# Side-chain replacements in a minibinder against a Priestia DUF2262 protein

The target is a DUF2262 domain-containing protein from Priestia.

Target sequence: MRYYVMEEDEFDSPSSEEMIYVFEHERKNTWGEIRSLEDFTAKCLFIELRNHYMYQKDAVEDMDVFELEGKLREELSLQEVTGDEWLQLKEEFSEQIKPFIFPDNIIRCAYAYEPDWNDRFFVAETEEKYFGLYWCTTA

Starting binder sequence: MELLLELNVGENVIRLFKLKSGDRYILRVKPKKKEPGPRITEVDEVDSKEEAIEVLKELIIEYA

All structures and binding outcomes described here are computed predictions, and none has been checked by experiment.

## The paired strand and its surroundings

Given I26W+V43L, predicted binding drops sharply from that of the starting binder, the first parent. In the parent, binder V43 pairs its backbone with target Y3 and rests against that residue, while binder I26 grazes target R50. The design cannot be placed reliably on the target. Both side chains grow, so crowding is a possible cause.

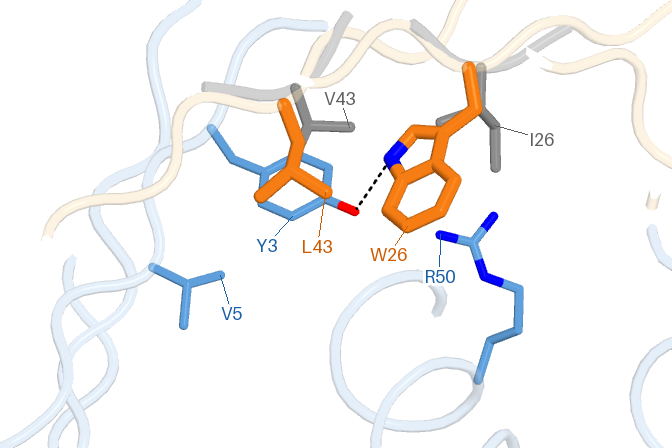
V43L and I26W near target Y3, V5 and R50, with old side chains in gray, new ones in orange and target residues in blue. These views use one predicted model apiece and draw its polar contacts as dashes; the text follows the consensus of the predictions, so the two can differ.

With P38I, modelled binding comes out stronger than for the parent. The proline, in binder strand 4, only skims target E7 and E8, whereas isoleucine settles against target M6 and E8. A branched hydrophobic residue probably covers more surface and suits a strand better than proline does. This design becomes the parent.

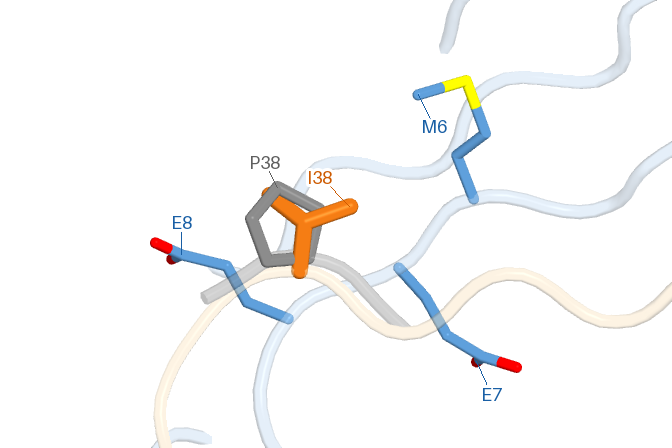
P38I beside target M6, E7 and E8.

For I26W+E51Y, the predicted affinity declines steeply. In binder strand 3, W26 gains a hydrogen bond to target Y3 and contact with target M54, but binder E45 loses its hold on target Y3 and I47. In the binder helix, Y51 still touches target W31 but lacks the glutamate's hydrogen bond. The new contacts may displace more valuable ones.

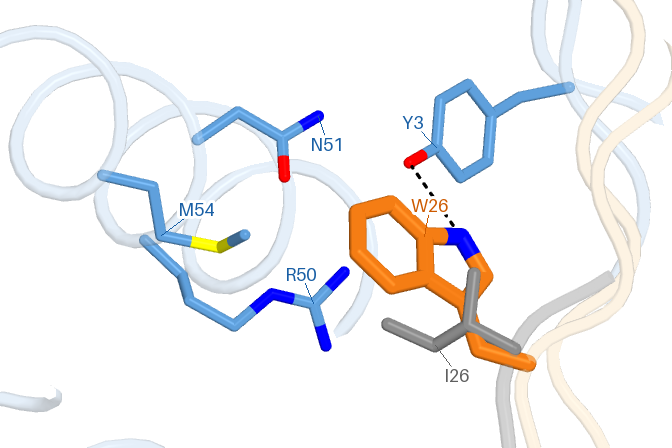
I26W among target Y3, R50, N51 and M54.

S21P+D44T+L59F is expected to weaken the interaction with the target. Binder loop residue P21 gains contact with target F66, while F59 in the helix makes no lasting contact. Threonine cannot keep the salt bridge from binder D44 to target R2. Packing also disappears between binder E42 and target R2, and between binder V46 and V55 and target W31, and these losses plausibly outweigh the gain.

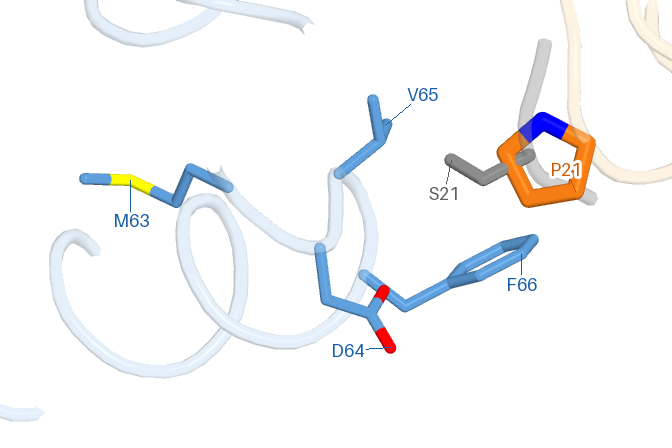
S21P beside target M63, D64, V65 and F66.

According to the model, K20H+D44E+V55M likely diminishes binding. Binder E44 keeps the salt bridge to target R2, and M55 stays against target W31. However, binder H20 scarcely reaches target E61, where the longer, positive lysine lies in the parent, and binder E42 no longer rests against target R2. Either loss could contribute.

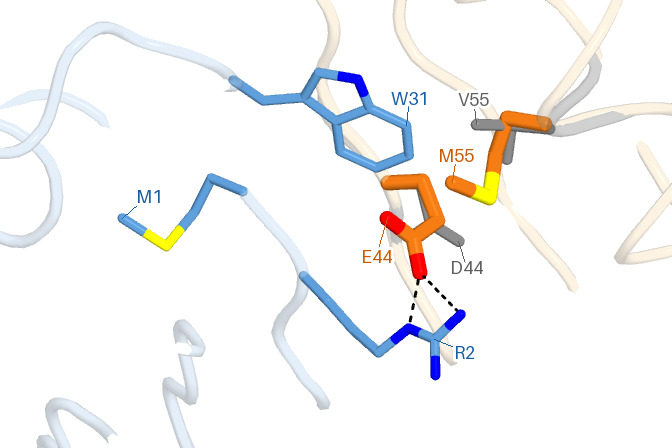
D44E and V55M with target M1, R2 and W31.

Computed binding falls steeply with I26D+R39H. Binder D26 forms a salt bridge with target R50, and H39 keeps the backbone hydrogen bond to target E7 while adding contact with target D9. Yet binder I38 parts from target M6, and binder E45 from target Y3. The new charge pair seems not to compensate for a looser fit along the strand.

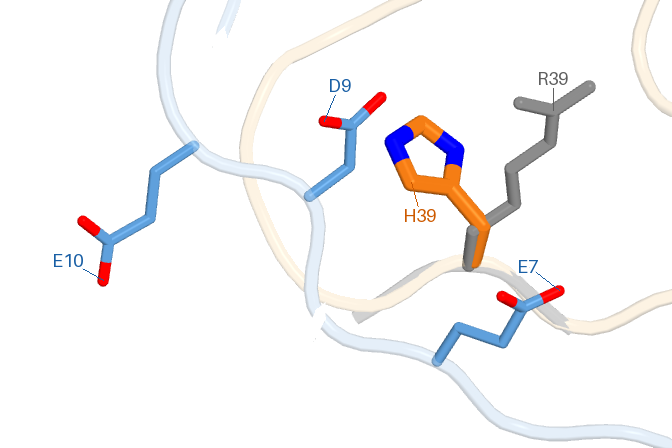
R39H near target E7, D9 and E10.

## The flanking loops and the strand between them

With K34N, predicted binding is about equal to the parent's. The binder's loop lysine has no steady partner in the parent, and asparagine only brushes target D9. The hydrogen bond from binder E51 to target W31 disappears at no evident cost. The replacement is not carried forward.

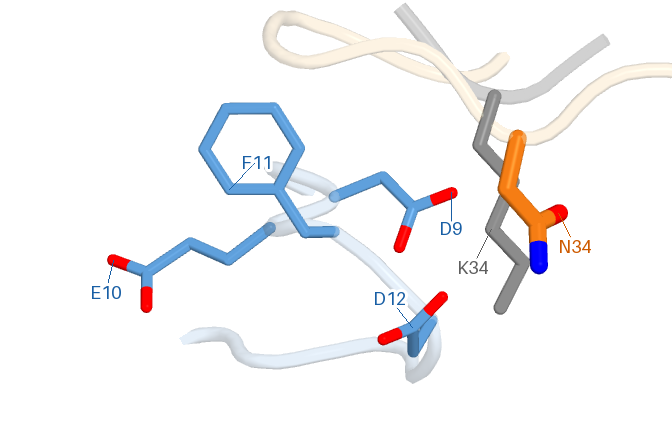
K34N beside target D9, E10, F11 and D12.

For R28V+V43A+D47S, the modelled affinity declines. Binder A43 keeps both backbone pairing and packing with target Y3, V28 loses a marginal contact with target M54, and S47 grazes target W31. Binder E45 gives up its hydrogen bond to target Y3 and engages target W31, which loses its contact with binder V46 and its hydrogen bond to binder E51. This rearrangement may explain the decline.

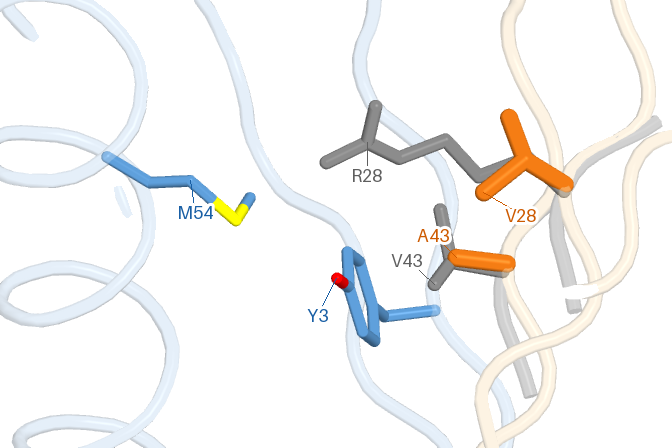
V43A and R28V with target Y3 and M54.

K34H is predicted to leave the strength of the interaction essentially unchanged. The binder histidine lies against target D9 and hydrogen-bonds to it, where lysine has no steady contact. A polar contact between loops may gain little over hydration, and the parent is retained.

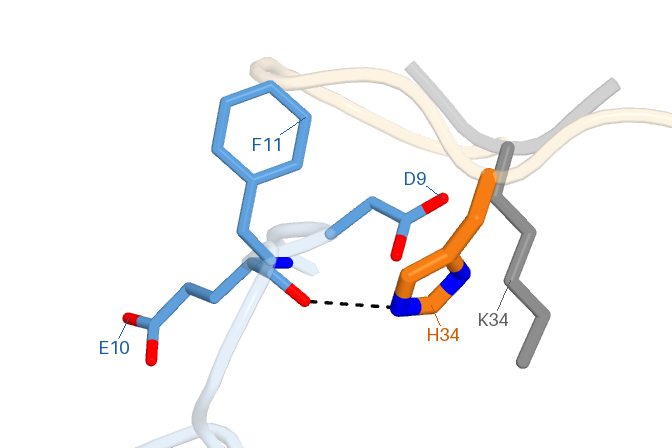
K34H near target D9, E10 and F11.

The model suggests that S21H+G22M has no appreciable effect on binding. Both binder loop positions only skim the target in the parent. H21 now hydrogen-bonds to the backbone of target E61, and M22 lies on the hydrophobic patch of target F46, V65 and F66. These seemingly favorable contacts do not explain the level result, and neither replacement is kept.

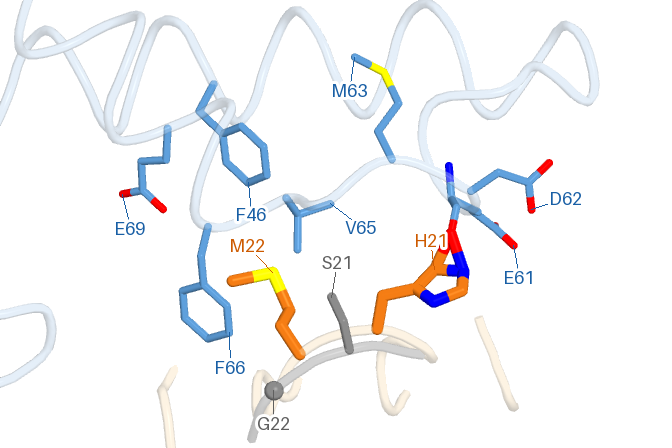
S21H and G22M with target residues including F46, E61, V65 and F66.

Given K20Y+K34M, predicted binding drops. Neither new side chain has a steady target partner. That changes little at binder position 34, but at position 20 the contact with target E61 is lost. Removing a positive charge beside this glutamate may be the cause, although the two replacements are not tested separately.

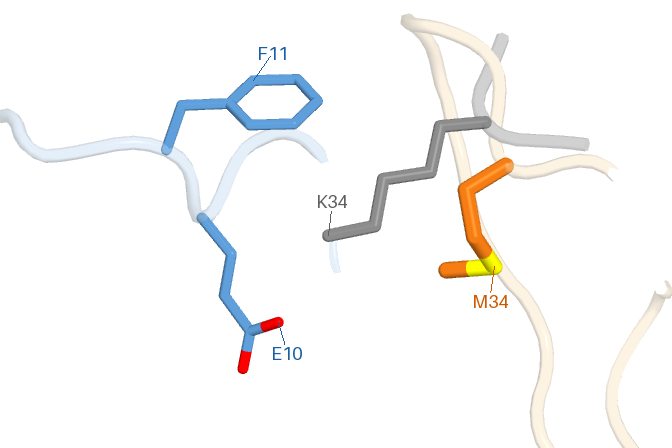
K34M near target E10 and F11.

With K34N+V43Q, computed binding comes out far weaker than for the parent. K34N alone is neutral, which points to V43Q. Binder Q43 keeps the backbone pairing with target Y3 and even adds a hydrogen bond to it, but target W31 loses its contact with binder V46 and its hydrogen bond to binder E51. The contacts hardly explain so large a decline. A long polar side chain may be costly where compact valine supports the strand.

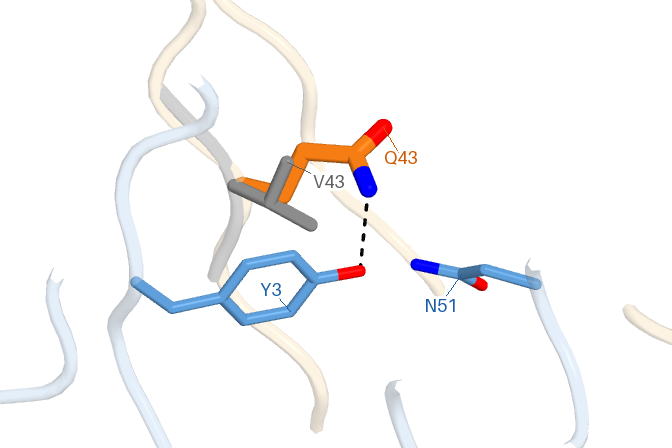
V43Q beside target Y3 and N51.

For R24K, the predicted affinity holds steady. The binder lysine lacks arginine's salt bridge to target E69 and remains near the like charge of target K43. Several binder contacts with target W31 also lapse, suggesting that neither they nor the bridge are essential. The parent still carries P38I alone.

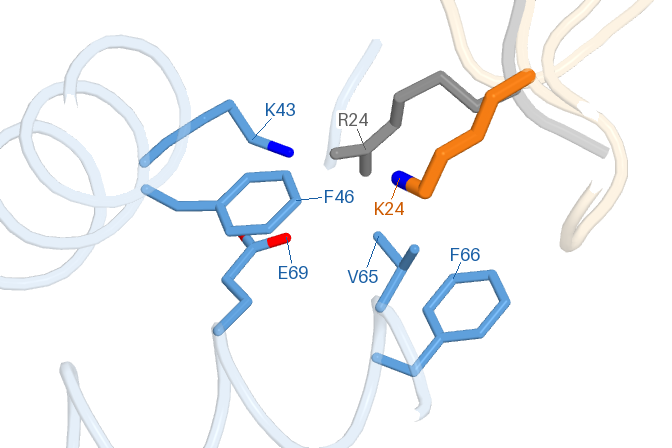
R24K among target K43, F46, V65, F66 and E69.

## Hydrophobic patches and charged edges

I40R+V43T+V46I is expected to weaken the interaction greatly. In the parent, binder I40 sits against target Y4, M6 and F100, V43 against target Y3, and V46 against target W31. No dependable bound arrangement emerges for the design. A charge in the hydrophobic site of I40 is a plausible cause, but the other replacements may share responsibility.

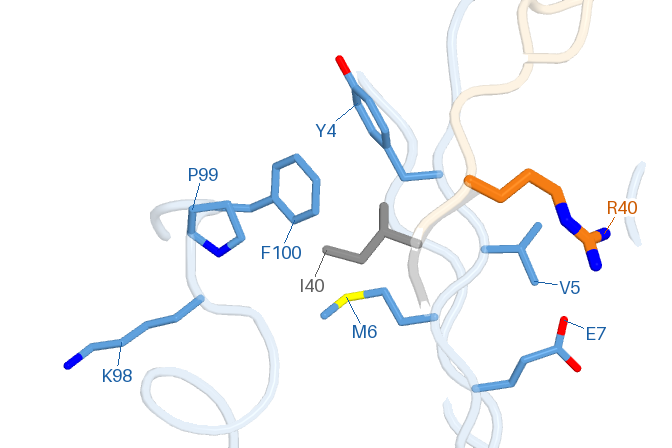
I40R, laid onto the parent's pose, with target residues including Y4, M6 and F100.

By the model's account, L19F+K30E likely enhances binding. In the binder loop, L19 touches target V65, whereas F19 lies against target R50 and F66. An aromatic ring suits both an arginine and another ring. Binder position 30 has no steady contact before or after, and binder P36 gains contact with target F11. F19 offers the more direct explanation, though an indirect effect of E30 is possible. Both replacements join P38I in the parent.

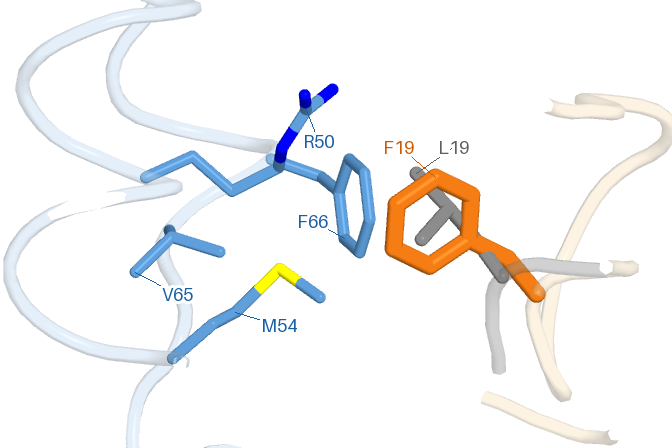
L19F among target R50, M54, V65 and F66.

Predicted binding drops sharply given G37K+V43D. Backbone hydrogen bonds are lost from binder position 37 to target D9 and from position 43 to target Y3. D43 instead forms a salt bridge with target R50, the binder shifts, and its F19 leaves that arginine. New charge pairs appear to be a poor substitute for backbone pairing.

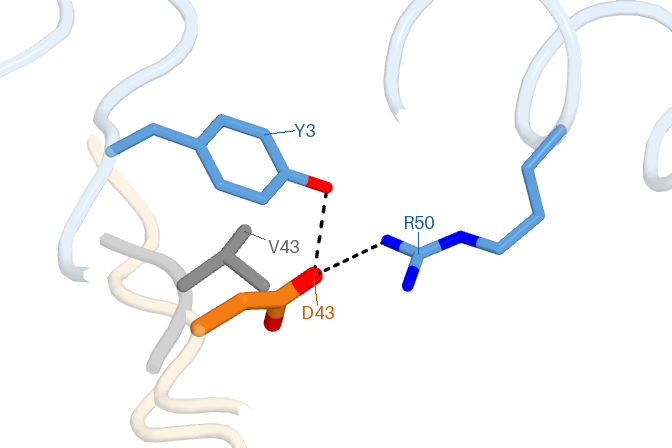
V43D with target Y3 and R50.

With K34P+D44Q+E45Y, modelled binding is far weaker than for the parent. In the parent, binder K34 touches target D9, and D44 forms a salt bridge with target R2. Binder E45 pairs with the backbone of target M1, hydrogen-bonds to target Y3, touches target I47 and bridges to target R50. The design has no reliable placement, perhaps because both acidic anchors are gone, although proline may also distort the loop.

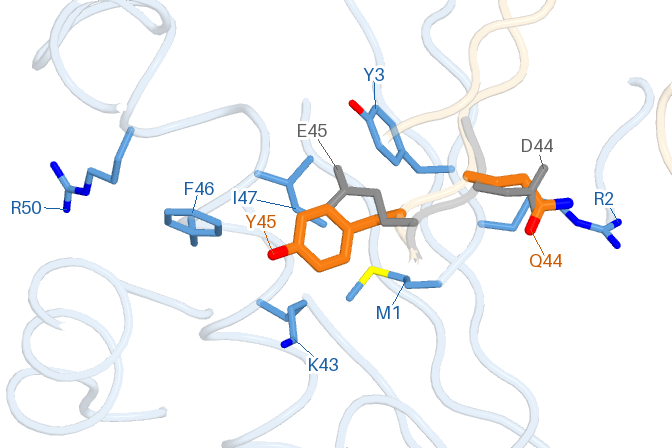
E45Y and D44Q with target residues including M1, R2, Y3, I47 and R50.

For R28K+K32A+D47N, the predicted affinity improves. None of the new side chains contacts the target steadily, and the hydrogen bond from binder R28 to target Y55 is lost. Elsewhere, binder K34 moves from target D9 to E10 and F11, and binder R24 is no longer close to the like charge of target K43. The benefit seems indirect and cannot be assigned to one replacement. All three are kept.

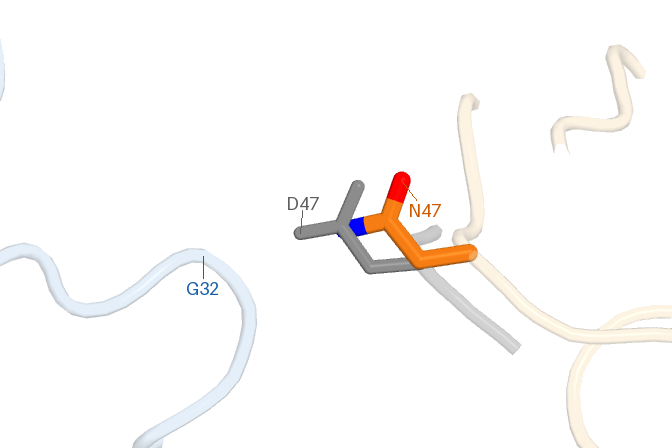
D47N beside target G32.

## The interface as a whole

The best design carries L19F+R28K+K30E+K32A+P38I+D47N. Its interface is modelled with confidence, and its predicted binding is far stronger than that of the starting binder.

Best design sequence: MELLLELNVGENVIRLFKFKSGDRYILKVEPAKKEPGIRITEVDEVNSKEEAIEVLKELIIEYA

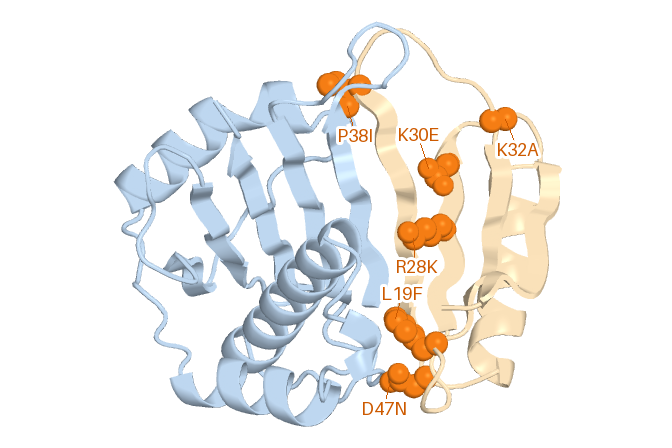
The whole complex, with the target in pale blue, the binder in pale orange and side chains that differ from the start as orange spheres.

The predictions favor a binder that pairs with the target's N-terminal strand, joining the backbones of binder G37, R39, T41, V43 and E45 to target D9, E7, V5, Y3 and M1, respectively. Branched hydrophobic side chains suit this strand: binder I38 against target M6, I40 against target Y4, M6 and F100, and V43 against target Y3. Of these, only I38 has its benefit shown by a single replacement. Acidic residues suit the strand's end, where binder E42 and D44 meet target R2 and binder E45 meets target Y3 and R50.

Around the strand, the favored design places aromatic F19 against target R50, K20 against target E61 and E51 against target W31. Binder positions 21, 22, 24 and 34 tolerate some changes, but extra contacts there need not improve predicted binding.

The predictions argue against replacing binder V43, especially with a polar or charged residue. They also disfavor designs with tryptophan or aspartate at binder position 26, arginine at 40, or replacements of K20, D44 or E45, although that evidence comes from combined replacements. Overall, they favor adding hydrophobic contact while preserving the strand pairing and the hydrogen bond from binder E45 to target Y3.